# Fitting a minibinder to a hydrophobic strip with charged edges

A strip of exposed hydrophobic side chains bordered by charges poses a double problem: a binder has to cover the oily surface while leaving the nearby acids and bases with partners or with water. The site considered here, on a phosphopantetheine-binding protein from Candidatus Rokubacteria bacterium, was of this kind, with leucine and isoleucine along a helix and lysine, glutamate and aspartate around them.

Target sequence: MNDVSREVYRIVGETLRVPPGELRPDLPIRAIPNAESIKMLTVILKVEKQFDVEIPDEATFGIETVGQFDELVQMLAAERAAANAR

Starting minibinder, 85 residues: MSEEELNKEVREIIREAVEEFKKEKDPKFREFAEILLEFLKSGELTYEQYEKIMRIIIEAFRYHRRKGAPKEIVELAEKLEEAFQ

Backbone model:
């Protein structure tokens, strides 16, 4: 697990109050009891600020699991890092 | 989520946004921060109002990151004022 994924899982777990043993890549976001609208917006805000990225609304429509969300953030963070390294 | 937890979490986020936008030289972002500050002074709001404010704050940070989107931040300030009502 790289540094980006470690932070994504930390933000998700802390914000949505997911026990560490349950926070796995295949965990469906809809199965998380605290994954209500404001909590999900808080996750998005924290991730966008932490990694200096924008998470498009349409991408979130296709996200079903925590691992899929993590993969999306990793991709966006890598694109941002490449753009900044010029 | 209890009203106390929601109020605390969202207000902390608003406070952080105020501090970041107050630093901007563009008066449009500072004006937006002033409206957010008025929200911090207000009492309790509904879940729907907090959700709208959170969405507005997310968009404001996106425009802040893009630099030079002051027209968009004015439109967000109008939406933020609507959420107070």
């Amino acid at each position: 697990m790289n540094d980006v994924s470690r932070e994504v899982y930390r933000i998700v777990g802390e914000t949505l109050r997911v026990p560490p043993g349950e926070l796995r890549p295949d965990l469906p976001i809809r199965a998380i009891p605290n994954a209500e609208s404001i909590k999900m917006l808080t996750v998005i805000l924290k991730v966008e600020k932490q990694f200096d990225v924008e998470i498009p609304d349409e991408a979130t429509f296709g996200i079903e699991t925590v691992g899929q969300f993590d993969e999306l953030v990793q991709m966006l963070a890598a694109e941002r890092a490449a753009a900044n390294a010029r | 989520m209890s009203e106390e937890e929601l109020n605390k979490e969202v207000r902390e986020i608003i406070r952080e946004a105020v501090e970041e936008f107050k630093k901007e030289k563009d008066p449009k972002f500072r004006e937006f921060a002033e409206i957010l500050l008025e929200f911090l002074k207000s009492g309790e709001l509904t879940y729907e109002q907090y959700e709208k404010i959170m969405r507005i704050i997310i968009e404001a940070f996106r425009y802040h990151r893009r630099k030079g989107a002051p027209k968009e931040i004015v439109e967000l300030a109008e939406k933020l004022e609507e959420a107070f009502q």

All structures and binding effects described here were computed, not measured.

In the starting model, binder helix 3 lay across target I38, L41 and L45, while helix 1 formed salt bridges with target R17, K39 and K49. Each variant was compared with the parent sequence, meaning the best design up to that point. Residues belong to the binder unless marked as the target's.

## 1. E78D/E81I

The model suggested that E78D/E81I left affinity for the target higher than before. Neither helix 4 glutamate had made a steady contact. Now D78 formed a salt bridge with target K49, and I81 rested against target T42, L45, K46 and K49. Isoleucine plausibly suited this patch because lysine stems are hydrophobic too.

The pose also shifted, bringing Y50 onto target I38 and A77 onto target L45, while I13 and E20 lost their contacts. Neither substitution could be credited alone, and both entered the parent sequence.

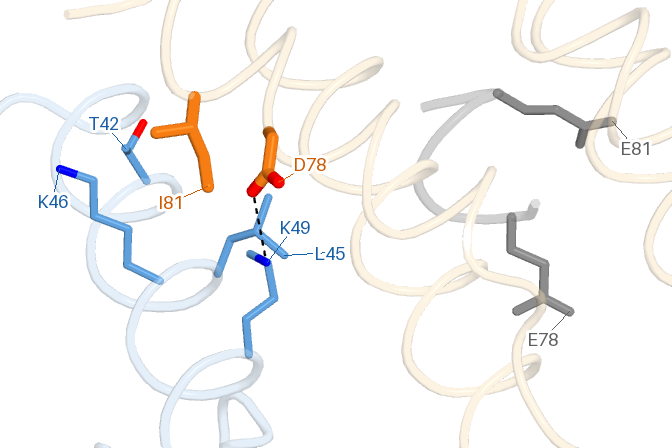
E78D/E81I near target T42, L45, K46 and K49, with the old binder laid onto the new pose (old side chains gray, new ones orange, target residues blue). These views use one predicted model apiece and draw its polar contacts as dashes; the text follows the consensus of the predictions, so the two can differ.

## 2. R55S

R55S was predicted to be a large loss for binding. From helix 3, R55 had laid its stem against target L41 and paired its charge with target D57. Serine is short and neutral, so it probably could do neither job, and the variant could not be placed reliably on the target.

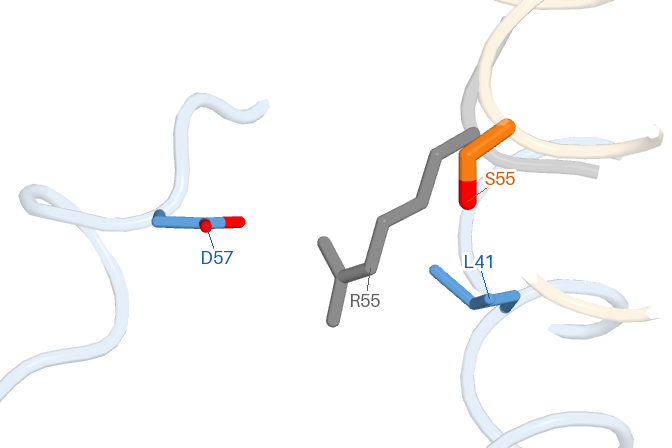
R55S laid onto the parent's pose, beside target L41 and D57.

## 3. I57M/F61L

The binder with I57M/F61L fell far short of the parent sequence in predicted binding. On helix 3, F61 had covered target L45 and K49, whereas I57 had no steady contact. No dependable pose emerged. Losing the broad ring may have mattered, but methionine might also have disturbed the binder's own packing.

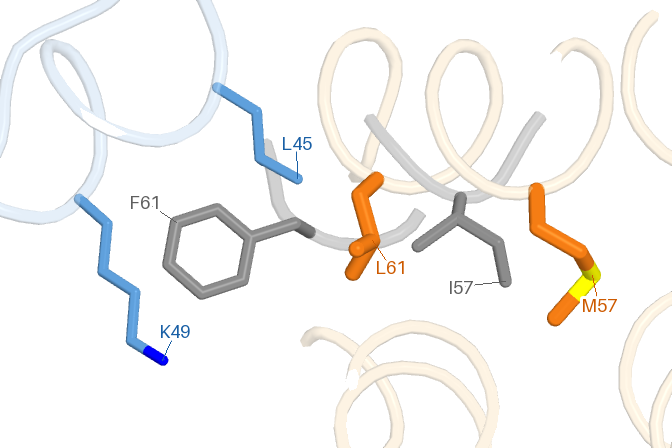
I57M/F61L with target L45 and K49.

## 4. E51F

With E51F, the modelled binder appeared to bind much less tightly. E51, on helix 3, had hydrogen-bonded to target S37 and touched target I38. Phenylalanine touched both and reached target L41, but could not form the hydrogen bond. Y47 also lost target E36, and Y50 lost target I38, suggesting that the bulky ring gained contact at its neighbours' expense.

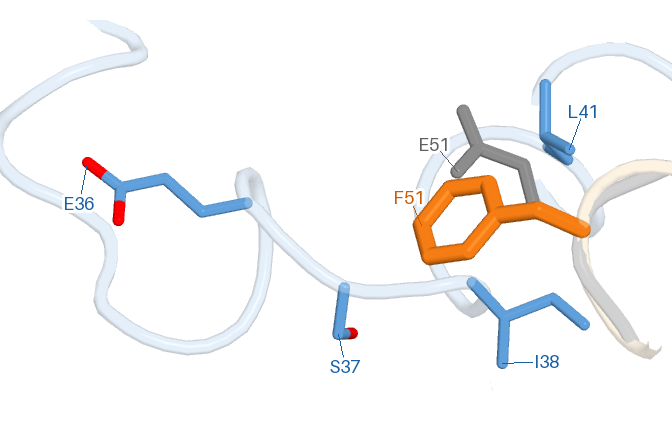
E51F with target E36, S37, I38 and L41.

## 5. I14V/K25G/F61Y

For the I14V/K25G/F61Y variant, the interface was predicted to bind better. Position 14 in helix 1 and position 25 in a loop had no steady target contact before or after. Y61 kept an aromatic ring against target L45 and K49.

Nearby, R65 gained a hydrogen bond to the backbone of target D52 and a salt bridge with target E54, although it also approached the like charge of target R80. The new bonds may have helped, but no substitution was tested alone. All three were carried forward.

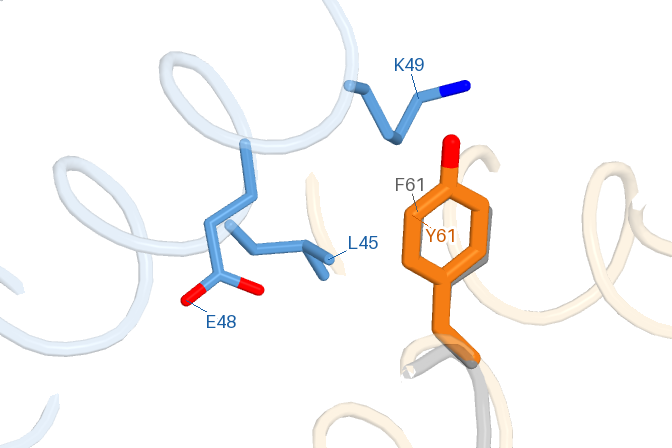
F61Y with target L45, E48 and K49.

## 6. I58V/R62E

I58V/R62E made the binder's computed binding far worse, and its placement became uncertain. On helix 3, I58 had covered target L41 and L45, while R62 had formed a salt bridge with target E48 and a hydrogen bond to the backbone of target I55. Glutamate probably faced repulsion from target E48 and E54, and the smaller valine may have weakened the packing.

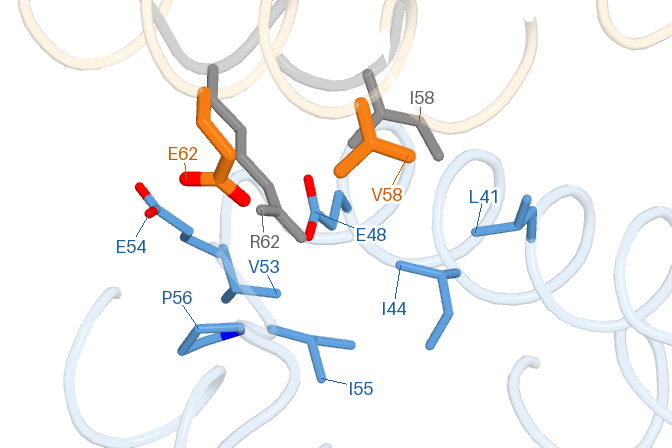
I58V/R62E laid onto the parent's pose, with target L41, I44, E48, V53, E54, I55 and P56.

## 7. R55Q/D78E/I81F

The model suggested that R55Q/D78E/I81F left affinity far lower than before. Glutamine removed the charge that had paired with target D57, glutamate lengthened the partner of target K49, and phenylalanine added bulk where I81 had fitted against the target helix. Without a trustworthy pose, each remained only a possible cause.

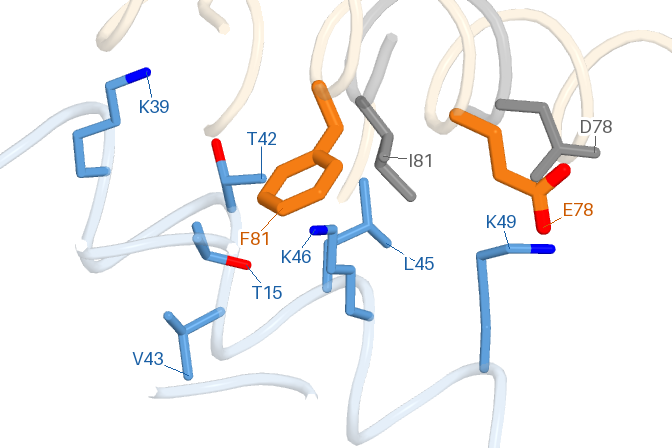
D78E and I81F laid onto the parent's pose, with target T15, K39, T42, V43, L45, K46 and K49.

## 8. Y47E/A77Q

Y47E/A77Q was a large loss for predicted binding. Y47, on helix 3, had hydrogen-bonded to target E36 and S37 and leaned on target I38, while A77, on helix 4, had touched target L45. Neither replacement held a steady contact, suggesting that these more polar side chains fitted poorly.

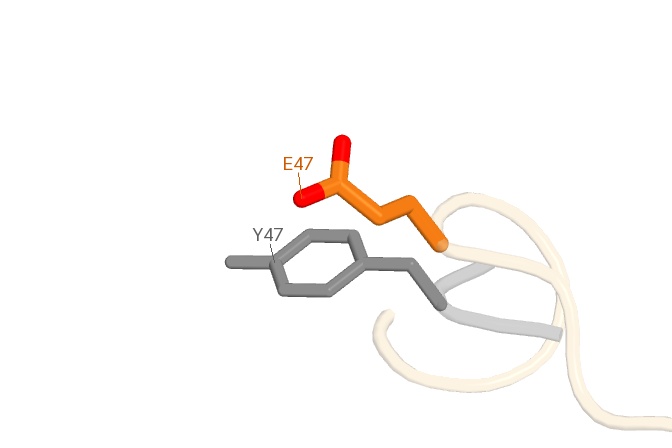
Y47E, with the old binder laid onto the new pose and no target residue close enough to draw.

## 9. E51S/R65L/V74T

The binder with E51S/R65L/V74T was predicted to underperform the parent sequence. S51 hydrogen-bonded to target S37, and T74 on helix 4 only grazed target K49, as valine had. L65 still lay against target D52 and V53 but gave up the salt bridges to target D52 and E54, a plausible cause of the decline. Y61 also slipped off target L45.

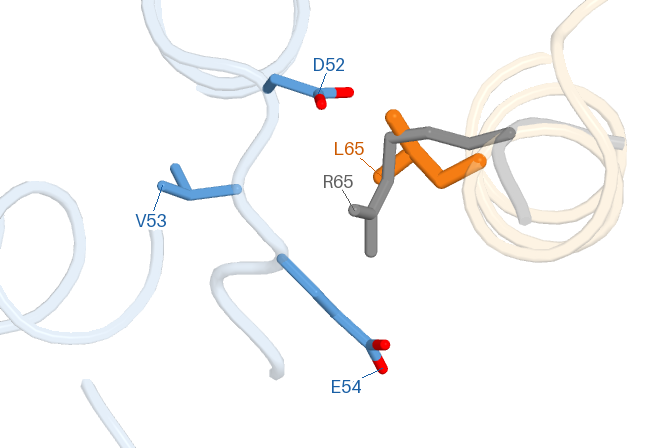
R65L with target D52, V53 and E54.

## 10. R65Y

With R65Y, the binder appeared to bind far less tightly in the model, which settled on no clear pose. This substitution isolated position 65 of helix 3. Tyrosine offers bulk and a hydroxyl but no positive charge, so the pairing with target D52 and E54 probably mattered, although the ring may also have fitted badly.

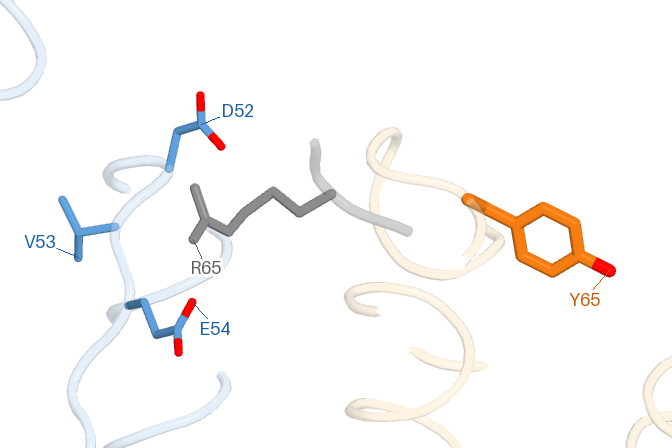
R65Y laid onto the parent's pose, with target D52, V53 and E54.

## 11. R62D

For the R62D variant, the interface was expected to bind far worse, and no reliable complex emerged. Aspartate could neither pair with target E48 nor donate arginine's hydrogen bond to the backbone of target I55. Like variant 6, this suggested that an acid was unsuited to these acidic surroundings.

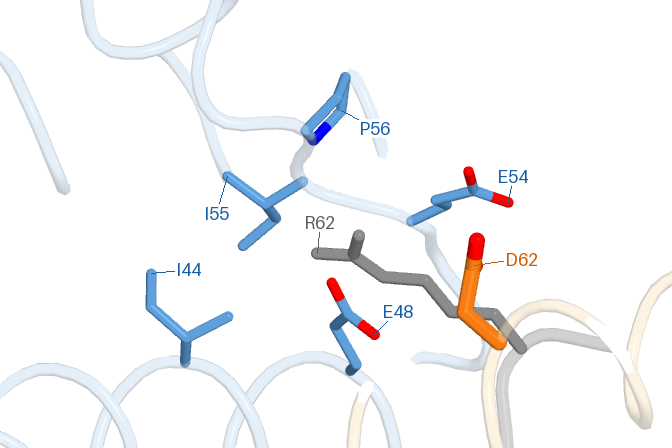
R62D laid onto the parent's pose, with target I44, E48, E54, I55 and P56.

## 12. Q85T

Q85T made the binder bind the target better in the prediction. The C-terminal glutamine had made a backbone hydrogen bond to target R17. Threonine instead nestled against target E14 and K46 and hydrogen-bonded to the lysine. This compact polar fit apparently outweighed the loss of contact between Y61 and target L45. Q85T joined the parent sequence.

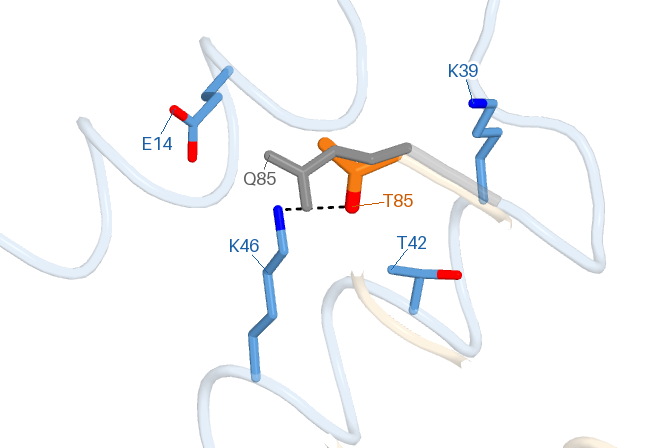
Q85T with target E14, K39, T42 and K46.

## 13. Q49D

The model suggested that Q49D left affinity much lower than before. Neither residue at this helix 3 position made steady contact with the target. Elsewhere, Y47 lost a hydrogen bond to target S37 and T85 lost its packing against target K46, but Y61, R65 and I81 gained contacts. These mixed changes did not explain so large a drop.

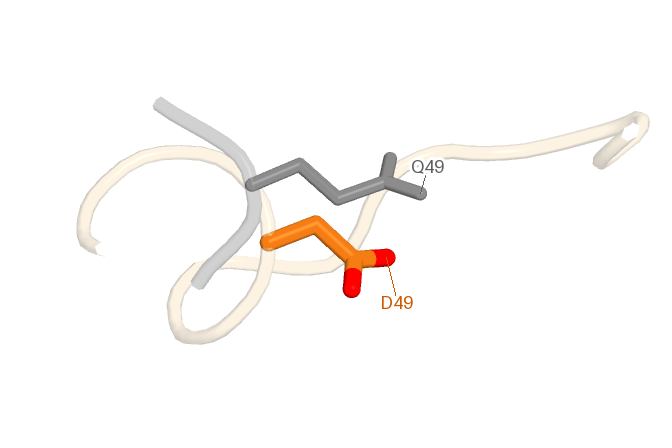
Q49D, with no target residue near enough to be shown.

## 14. S42K/Y61L/V74D

S42K/Y61L/V74D was a large computed loss for binding. Loop position 42 remained without a steady contact, and D74, like valine, only brushed target K49. L61 lost tyrosine's contact with that lysine, while Y47 lost its hydrogen bonds to target S37 and Y50 left target I38. Removing the ring may have unsettled helix 3.

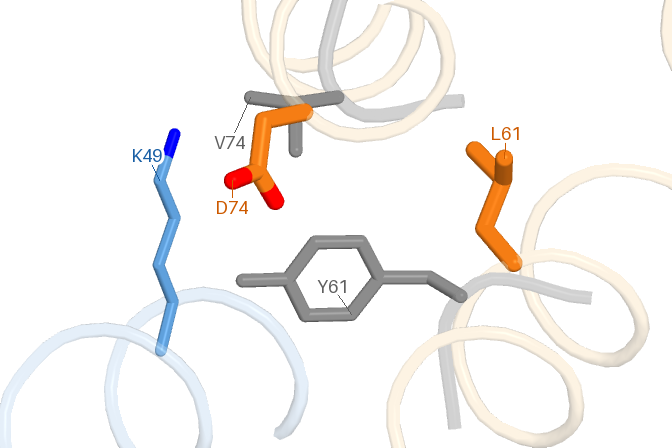
Y61L and V74D near target K49, with the old binder laid onto the new pose.

## 15. Y61L/V74D

The binder with Y61L/V74D trailed the parent sequence by a wide margin in predicted binding, so S42K was not needed for a large loss. D74 now formed a salt bridge with target K49, but L61 left that lysine and scarcely reached target L45. R65 also lost its salt bridge with target E54. The new ion pair evidently did not compensate.

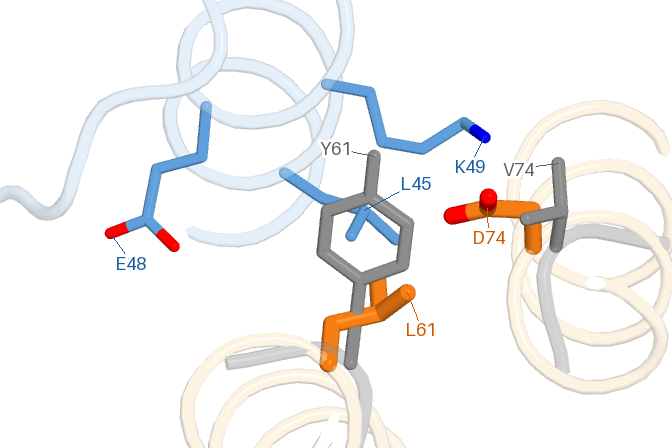
Y61L/V74D with target L45, E48 and K49.

## 16. Y47E

With Y47E, the modelled binder appeared to hold the target far less tightly and had no well-defined position. This substitution was therefore damaging even without A77Q. It removed the ring that had lain against target E36 and I38, probably broke the surrounding hydrogen bonds, and may have been repelled by target E36.

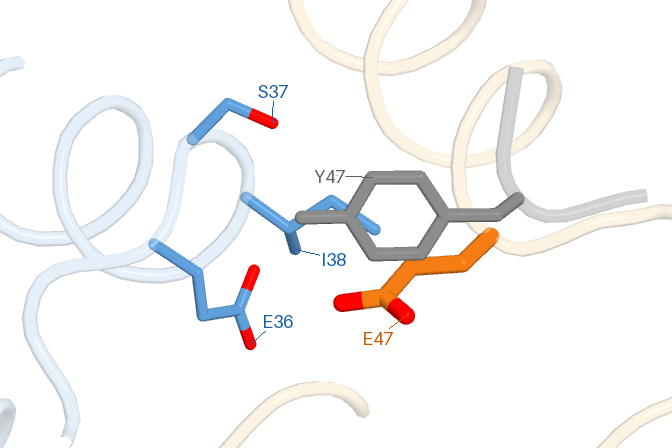
Y47E laid onto the parent's pose, with target E36, S37 and I38.

## 17. T85Y

For the T85Y variant, the interface was predicted to bind far worse, with its geometry unresolved. Tyrosine retained a hydroxyl but carried it on a long, rigid side chain, which probably could not reproduce threonine's close fit against target E14 and K46.

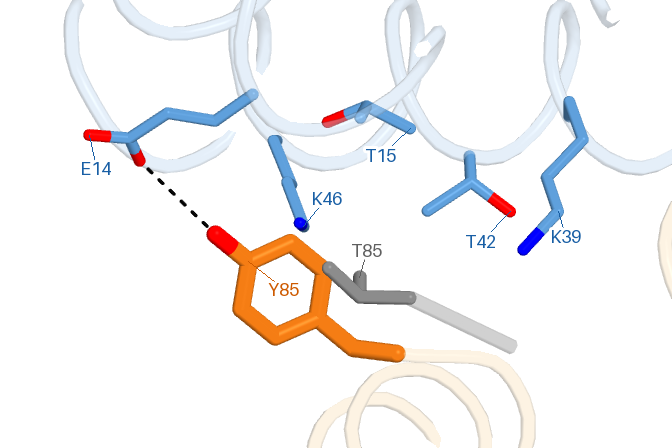
T85Y with target E14, T15, K39, T42 and K46.

## 18. Y47R/R65N/F84Y

Y47R/R65N/F84Y made predicted binding far worse and left no convincing pose. The variant replaced both the ring at target E36 and I38 and the charge facing target D52 and E54. F84, on helix 4, had also rested on target I38, but the effect of adding a hydroxyl there could not be separated from the other changes.

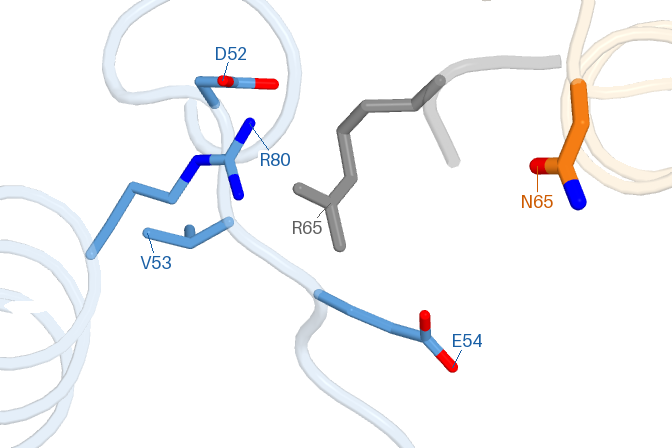
R65N laid onto the parent's pose, with target D52, V53, E54 and R80.

## 19. E51D/R66F/V74F

The model suggested that E51D/R66F/V74F left affinity far lower than before. Aspartate shortened the side chain that had bonded to target S37, F66 on helix 3 removed the charge paired with target E54, and F74 added bulk near target K49. The complex was too uncertain to show which change mattered.

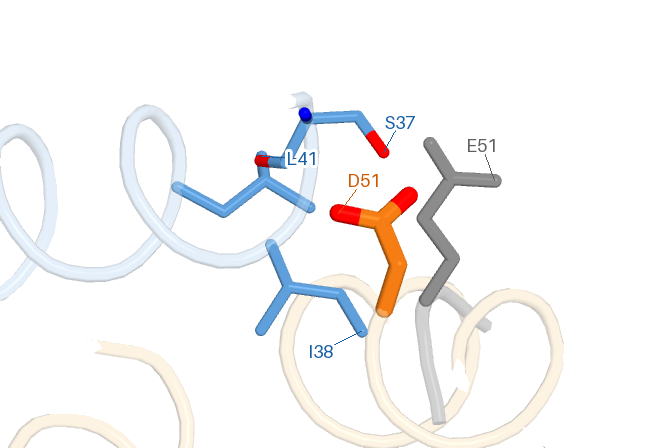
E51D laid onto the parent's pose, with target S37, I38 and L41.

## What this target wants from a binder

Variant 12 was the best design overall. It carried I14V/K25G/F61Y/E78D/E81I/Q85T and was predicted to bind far better than the starting design, through a confidently modelled interface.

Final sequence: MSEEELNKEVREIVREAVEEFKKEGDPKFREFAEILLEFLKSGELTYEQYEKIMRIIIEAYRYHRRKGAPKEIVELADKLIEAFT

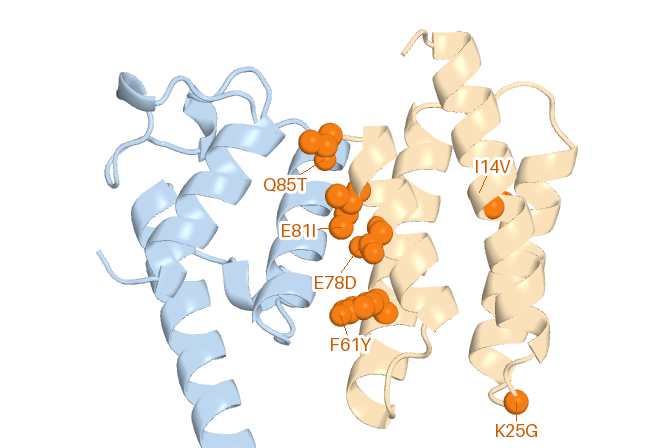
The final complex, with the target pale blue, the binder pale orange and side chains that differ from the start as orange spheres.

The predictions favored a hydrophobic centre, with M54, I58, A77 and I81 covering the strip around target L41 and L45, and Y50 and F84 against target I38. At one end, they favored the ring and hydrogen bonds of Y47, together with a polar E51 beside target S37. Along the acidic edge, they favored long, positive side chains: R55 for target D57, R62 for target E48, and R65 and R66 around target D52 and E54.

Near the target's lysines, the preferred combination was an aromatic residue at 61, aspartate at 78, isoleucine at 81 and a compact threonine at 85. Of these, only position 85 was tested alone.

The predictions argued against acids at 47, 49 and 62, against removing the interface arginines, and against large rings at 51 and 85. Leucine at 61 also fared poorly in every combination tried. An added hydrophobic contact or salt bridge did not guarantee stronger predicted binding, so each was best weighed against the contacts lost with it.